# Shaping a minibinder against a putative D-xylose utilization repressor

Target, a putative D-xylose utilization operon transcriptional repressor from Synergistales: MLLKERYKTKSGFVYELMREKIVSGEWPQGMNIIVASVARDLGVSAIPVREAMKLLESEGLVVQEPHKGARVTEFDPEKIVEVMSIRGTLEGFAASAALPFLNAGAFADLRRRVGEMDGYVRAGECERFIAANKEFHRTIYSKGPFPMLNEMIFKLWDGGGFSHIVFAFRPERMEVANNDHKAILDALEKGDGERAERLIREHKLGLAKVLCDMGRKGASAR

Starting binder, 65 residues: MTDRERDEAELEAADAALVRAGDALLNYFFGEHPDRSIGWRELLARYVRALRRYYRAREAVRRRQ

Computed backbone of the complex, before any changes:
């Protein structure tokens, strides 16, 4: 996508500026974001600022506090490691369990999804990559015999917003993540469930390391 | 109680136990007032045991068909 298309609305323009301030550390973790001040500084009304804030909140970059407005998200390194360790365990199990149910059509679909994500990496399309990343994993796990496990996995996934945060702050990690997807897919195509399980666990713990490093750096900068 | 009825009762109990174990794990991380008296490793172990119990019970009922 062209930069012009990203800035077609005032809320899109405000969103990108606010996101850049958060990602750069100009707005450190835990900083209060005051809508009136942002609107004044940018020469816009409060409406596009509130719209941008909703997007940032949906991405986990901002947390709303009742009657106090919004704050830049703070990361708890211990919680991150705990959540990602649980996810790595459950997701690895789900993928291994799904393996006997992955037919040639499923593998063709997964290869197509990896190829699409390569395109998003080259184009720098972070939001499309994030959505496709989740659907790549969901497509694998949903083939397995454990729908209640799958529901739990995606409750844990959705509760954290971690993919948005990682790829917002470290967009070069999109290529690393898609290389992990290629390795996971190769293991599944070869019928190697144990390798696929290990690769998924490592993939999630790699995200945890990035988030932990960002959390420690952000906390120090305060 | 027939074998079928016993298997169906176990599936119902296993389902309830799995829901409880999942809720405890989610509450630990995302609850408004998380109970941290039980560590996450134990909560995960409980969830995995409940999950295995549930799918074992589901398979037993399915084999009756």
């Amino acid at each position: 996508m062209l930069l012009k298309e990203r800035y077609k609305t005032k809320s899109g323009f405000v969103y990108e500026l606010m996101r850049e301030k958060i990602v750069s550390g100009e707005w450190p973790q835990g900083m209060n974001i005051i809508v009136a001040s942002v609107a004044r500084d940018l020469g816009v009304s409060a409406i596009p600022v509130r719209e941008a804030m909703k997007l940032l909140e949906s991405e986990g970059l901002v947390v709303q506090e009742p009657h106090k407005g919004a704050r830049v998200t703070e990361f708890d390194p211990e919680k991150i490691v705990e959540v990602m360790s649980i996810r790595g365990t459950l997701e690895g199990f789900a993928a291994s369990a799904a393996l006997p149910f992955l037919n040639a059509g499923a593998f063709a679909d997964l290869r197509r999804r990896v190829g699409e994500m390569d395109g998003y990496v080259r184009a720098g399309e972070c939001e499309r990559f994030i959505a496709a990343n989740k659907e790549f994993h969901r497509t694998i796990y949903s083939k397995g015999p454990f729908p209640m496990l799958n529901e739990m996995i995606f409750k844990l996934w959705d509760g954290g917003g971690f993919s948005h945060i990682v790829f917002a702050f470290r967009p070069e990690r999109m290529e690393v993540a898609n290389n992990d997807h290629k390795a996971i897919l190769d293991a599944l195509e070869k019928g190697d469930g144990e390798r696929a399980e290990r690769l998924i666990r490592e993939h999630k713990l790699g995200l945890a390391k990035v988030l932990c490093d960002m959390g420690r750096k952000g906390a120090s900068a305060r | 109680m027939t074998d079928r009825e016993r298997d169906e009762a176990e599936l119902e109990a296993a389902d309830a136990a799995l829901v409880r174990a999942g809720d405890a794990l989610l509450n630990y991380f995302f609850g408004e007032h998380p109970d941290r008296s039980i560590g996450w490793r134990e909560l995960l172990a409980r969830y995995v045991r409940a999950l295995r119990r549930y799918y074992r019970a589901r398979e037993a009922v399915r084999r009756r068909q």

The site is mostly helical and largely nonpolar. The binder's two helices lie against target I86, L90 and F93 on one side and M148, L149, M152 and L156 on the other. Charged K79 and E82 mark one end of the site, and a loop carrying P145 and F146 marks the other. Every residue numbered above 65 belongs to the target.

All structures and binding effects here are computed predictions, not measurements. Each step makes one change to the working design, the best binder so far, and is judged against it.

## Around target I86

Step 1. Binder F29, on helix 1, rests against target K79, E82, V83 and I86, with a backbone hydrogen bond to K79. What does F29→Q do?

Result: The variant is predicted to bind worse, and the model cannot place it reliably. Glutamine's polar amide probably makes a poor cover for V83 and I86.

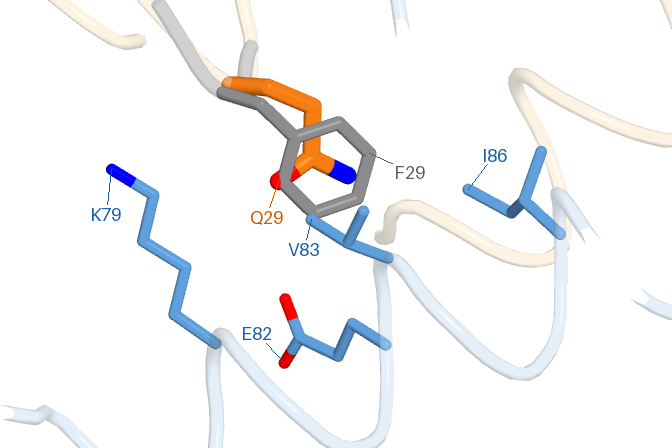
F29→Q is overlaid beside target K79, E82, V83 and I86, with the old side chain gray, the new one orange and target residues blue. The close-ups each come from a single predicted structure, whose polar contacts are dashed; the discussion ignores those that don't recur across predictions.

Step 2. Binder L44, on helix 2, touches target I86, T89 and L90. How does L44→Q fare?

Result: The modelled interaction gets weaker, and no dependable pose emerges. Burying an amide in this mostly nonpolar patch likely costs hydrogen bonds to water without replacing them.

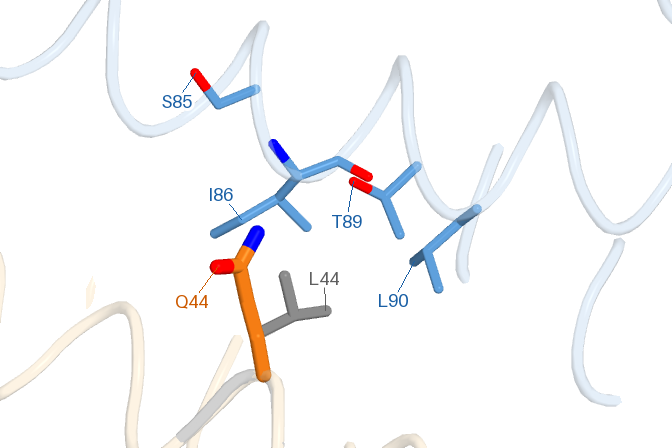
L44→Q is overlaid beside target S85, I86, T89 and L90.

Step 3. F29→Y adds a hydroxyl to the binder ring that meets target K79, E82, V83 and I86. What follows?

Result: By the model, this variant is less likely to bind, and its placement is uncertain. The hydroxyl may lack either room or a partner. The starting binder remains the working design.

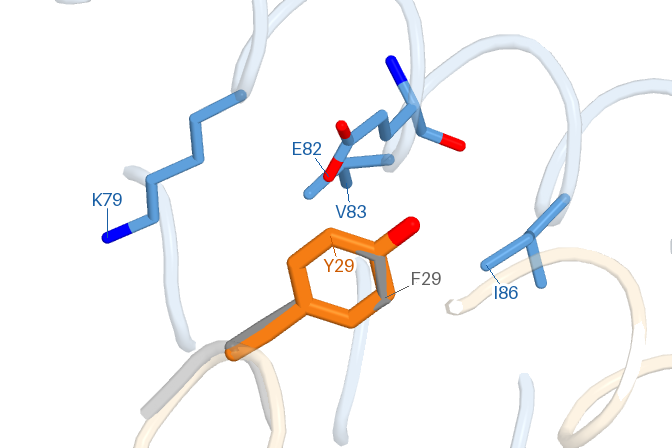
F29→Y is overlaid beside target K79, E82, V83 and I86.

## The target loop and the middle of the site

Step 4. Binder R58, late in helix 2, only grazes target P145 and P147. What is the effect of R58→Y?

Result: The design is predicted to bind better, and Y58 is carried forward. Tyrosine settles against P145, plausibly because aromatic rings stack well on proline. Other contacts shift too: binder Y54 trades target M148 for F146, L26 leaves target L156, and F29 loses its hydrogen bond to K79.

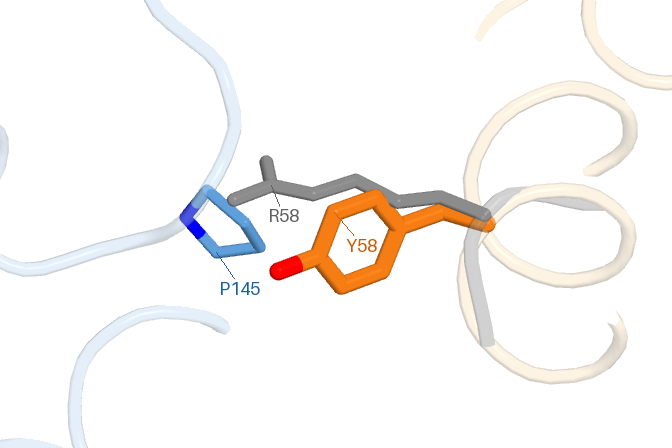
R58→Y is overlaid beside target P145.

Step 5. Binder L25, on helix 1, lies against target I86 and M152. What happens with L25→W?

Result: The modelled interface deteriorates sharply, leaving no trustworthy pose. Tryptophan's double ring is probably too large for this space between target helices.

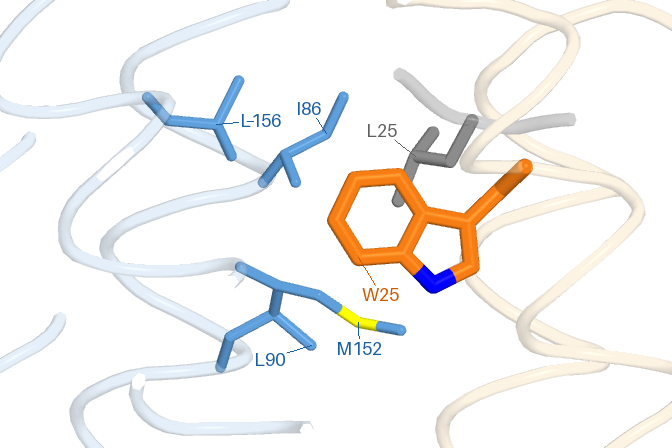
L25→W is shown with target I86, L90, M152 and L156.

Step 6. Binder R52, on helix 2, just brushes target F93. How does R52→W compare?

Result: Predicted binding is far weaker, with no reliable placement. So light a contact does not explain so large a loss, though arginine's charge or flexibility may matter.

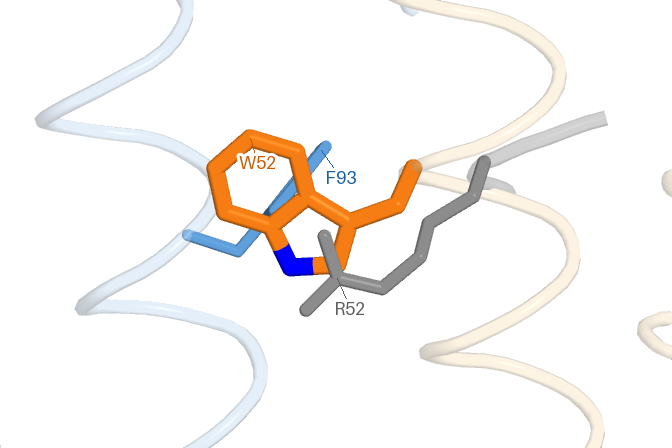
R52→W is shown with target F93.

Step 7. Binder L51, in the middle of helix 2, nestles against target F93 and L149. What does L51→M do?

Result: The variant is far less likely to bind, by the model, and its pose is unresolved. Methionine is also nonpolar, so the loss suggests that leucine's compact, branched shape matters here.

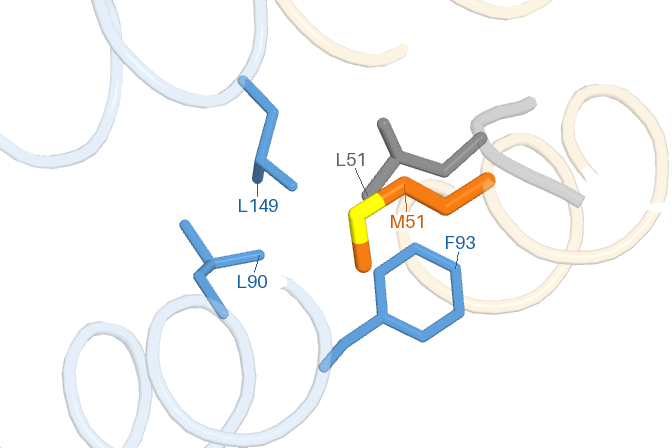
L51→M is shown with target L90, F93 and L149.

## Along both binder helices

Step 8. Binder F29 now touches target E82, V83 and I86. What comes of F29→R?

Result: This design is predicted to bind much more weakly and cannot be placed with confidence. Arginine could in principle pair with E82, but putting a charge over V83 and I86 probably costs more.

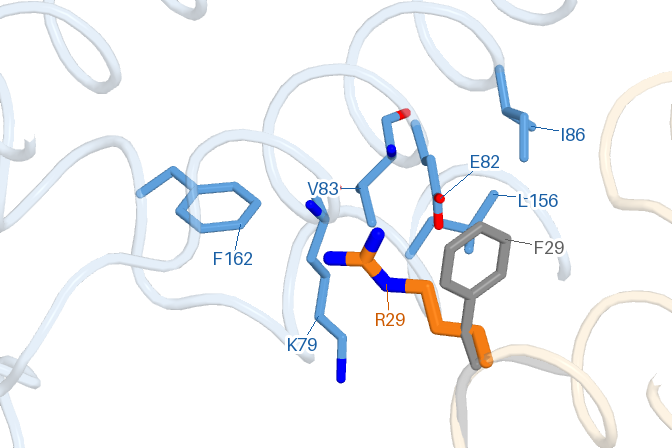
F29→R is overlaid beside target K79, E82, V83, I86, L156 and F162.

Step 9. Binder Y55, on helix 2, leans on target F146. How does Y55→I fare?

Result: Predicted binding is about the same, so Y55 stays. Isoleucine touches both F93 and F146, while binder L26, Y54 and Y58 pick up target L156, M148 and F146, respectively. A branched nonpolar side chain seems able to stand in for the ring.

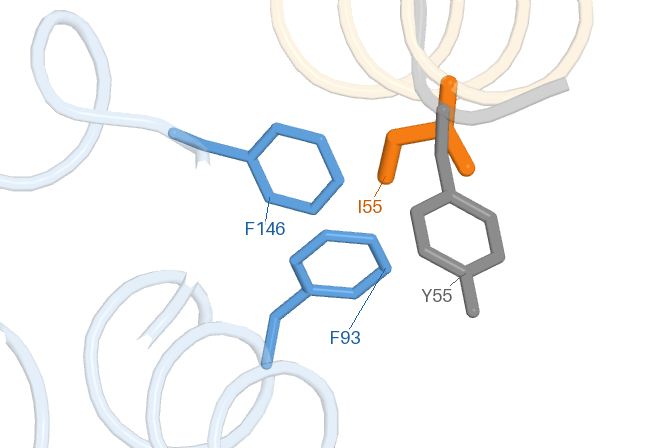
Y55→I is shown with target F93 and F146.

Step 10. L51→Y replaces the binder leucine next to target F93 and L149. What is the outcome?

Result: The modelled interaction gets much weaker, without a credible pose. A rigid ring with a polar tip likely fits poorly in this nonpolar pocket.

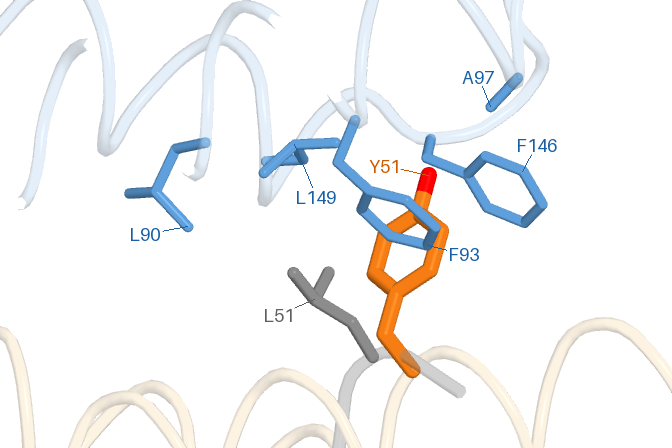
L51→Y is shown with target L90, F93, A97, F146 and L149.

Step 11. Binder L25 still contacts target I86 and M152. What does L25→Y do?

Result: The variant is predicted to bind far worse, and its position on the target is unclear. Added length, a buried hydroxyl or both may be responsible.

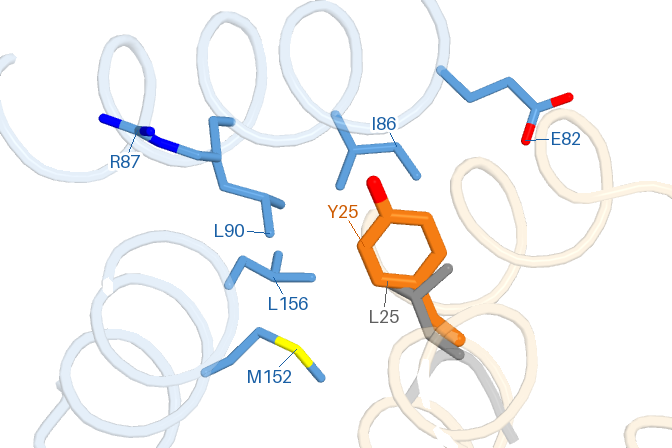
L25→Y is overlaid beside target E82, I86, R87, L90, M152 and L156.

Step 12. F29→L removes the binder ring lying on target E82, V83 and I86. What follows?

Result: The design is predicted to bind far more tightly, and L29 joins the working design. Leucine keeps I86, gives up E82 and V83, and reaches target L156. Its smaller, branched side chain probably fits between the target helices better than a ring does, without the polarity of glutamine or arginine.

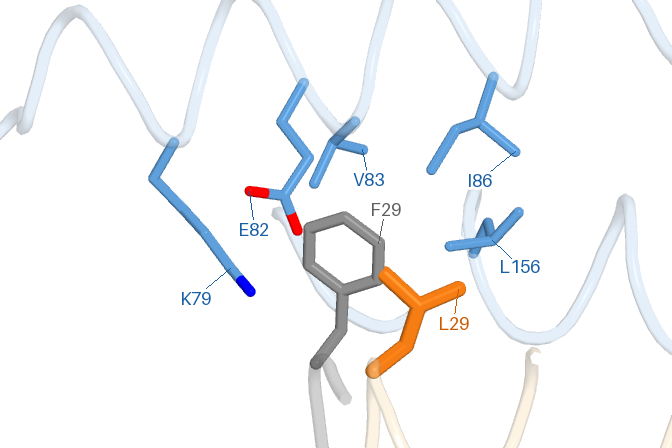
F29→L is shown with target K79, E82, V83, I86 and L156.

## The rim at target F101

Step 13. Binder E59, near the end of helix 2, makes only glancing contact with target F101. What happens with E59→M?

Result: The modelled interface improves, and M59 is kept. Methionine lies against target P100 and F101, nonpolar rings that likely suit its uncharged chain better than a carboxylate.

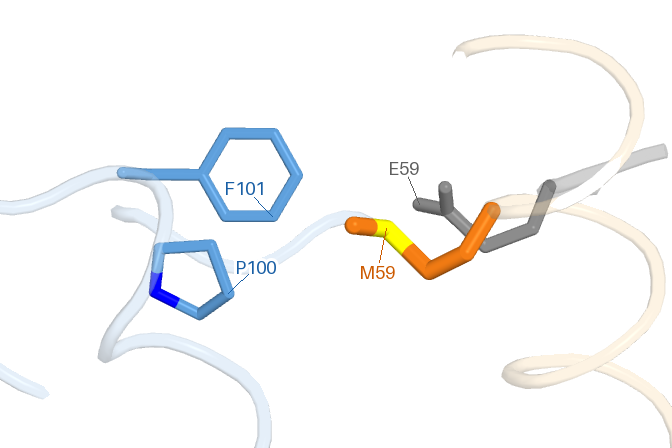
E59→M is shown with target P100 and F101.

Step 14. Binder R62, a turn further along, rests on target F101. How does R62→V compare?

Result: The modelled interaction is essentially unchanged, and R62 stays. Valine makes no lasting contact with the target, which suggests that arginine's contact contributes little.

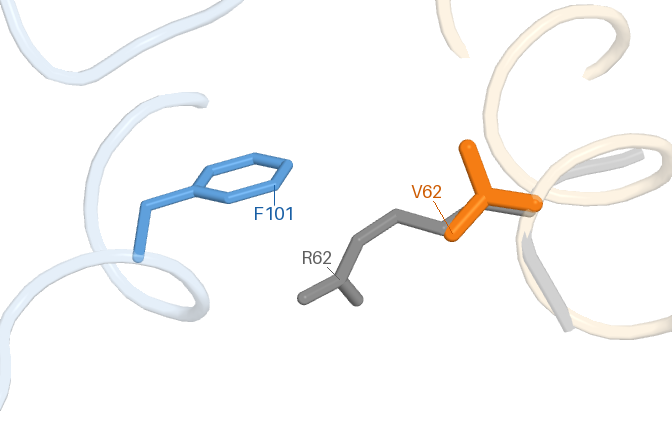
R62→V is shown with target F101.

## Around target F93 and M152

Step 15. Binder L51 now sits among target F93, F146 and L149. What is the effect of L51→F?

Result: The variant is predicted to bind worse. Phenylalanine keeps F146 and L149 but exchanges F93 for A97. Binder V48 gains F93, while L18 loses F146, M59 loses F101, and Y55 loses its hydrogen bond to the A97 backbone. The larger side chain appears to nudge its neighbours out of place.

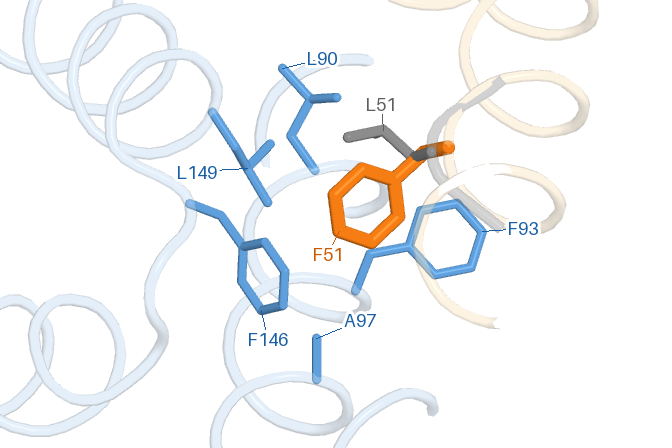
L51→F is shown with target L90, F93, A97, F146 and L149.

Step 16. In the working design, binder Y55 touches target F93, A97 and F146 and hydrogen-bonds to the A97 backbone. What does Y55→T do?

Result: The modelled interface deteriorates. Threonine only skims F93 and F146, the hydrogen bond disappears, and binder M59 loses F101. Since isoleucine is tolerated in step 9, lost nonpolar bulk is a likely cause, although that step uses an earlier working design.

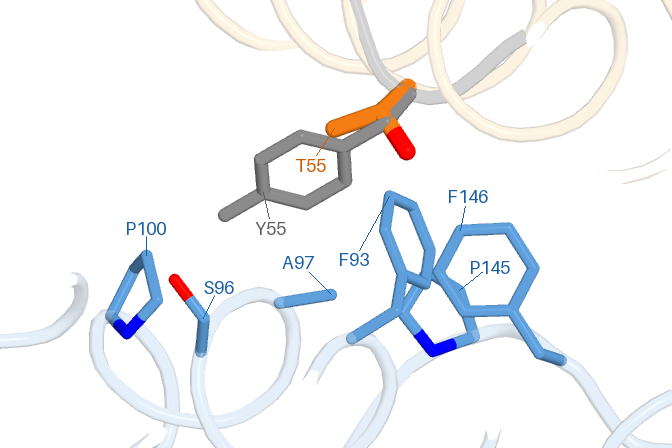
Y55→T is shown with target F93, S96, A97, P100, P145 and F146.

Step 17. Binder L25 now rests on target M152. How does L25→F fare?

Result: Predicted binding holds about level, and L25 stays. Phenylalanine touches I86 as well as M152, binder L26 gains target M148, and binder Y28 hydrogen-bonds to target E82. A plain ring thus seems to fit, hinting that tyrosine's hydroxyl and tryptophan's size are the obstacles. Those two are tested before F29→L, however, so the available room may differ.

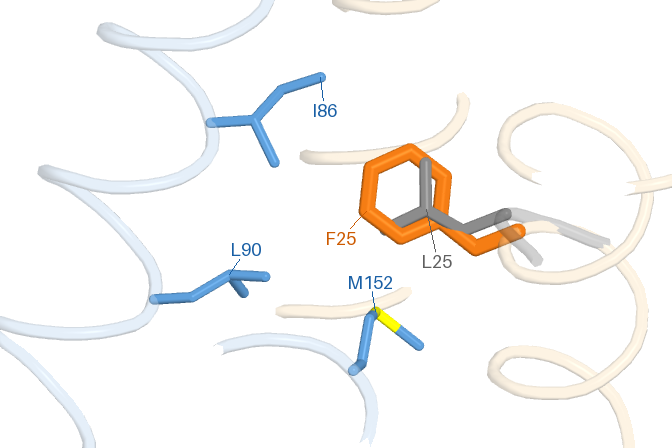
L25→F is shown with target I86, L90 and M152.

## The whole interface

The best design carries F29→L, R58→Y and E59→M. It is predicted to bind far better than the starting binder, and its interface is modelled with confidence.

Its sequence: MTDRERDEAELEAADAALVRAGDALLNYLFGEHPDRSIGWRELLARYVRALRRYYRAYMAVRRRQ

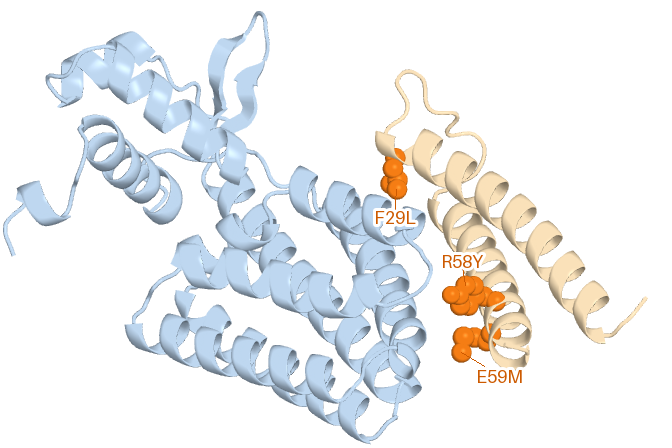
The final complex is shown with the target pale blue, the binder pale orange and the side chains changed by F29→L, R58→Y and E59→M as orange spheres.

## What this target wants from a binder

The predictions favor a nonpolar core of well-fitted leucines: binder L25 on target M152, L29 on L156, L44 on I86, T89 and L90, and L51 among F93, F146 and L149. Binder L26, F30, W40 and Y47 extend this surface, though no step tests them.

Toward the rim, the predictions favor sizeable aromatic or nonpolar side chains on the target's rings: binder Y58 on P145 and F101, M59 on P100 and F101, and tyrosine or isoleucine at 55 against F93 and F146. Arginine is favored over tryptophan at 52, and in the final model it lies on F93 and forms a salt bridge with target E197. Position 62 tolerates valine, and 25 tolerates phenylalanine.

By the model, the binder should avoid glutamine at 29 or 44, arginine or an aromatic ring at 29, tyrosine or tryptophan at 25, and threonine at 55. At 51, methionine, phenylalanine and tyrosine all fall short of leucine, so shape appears to count as much as nonpolar character.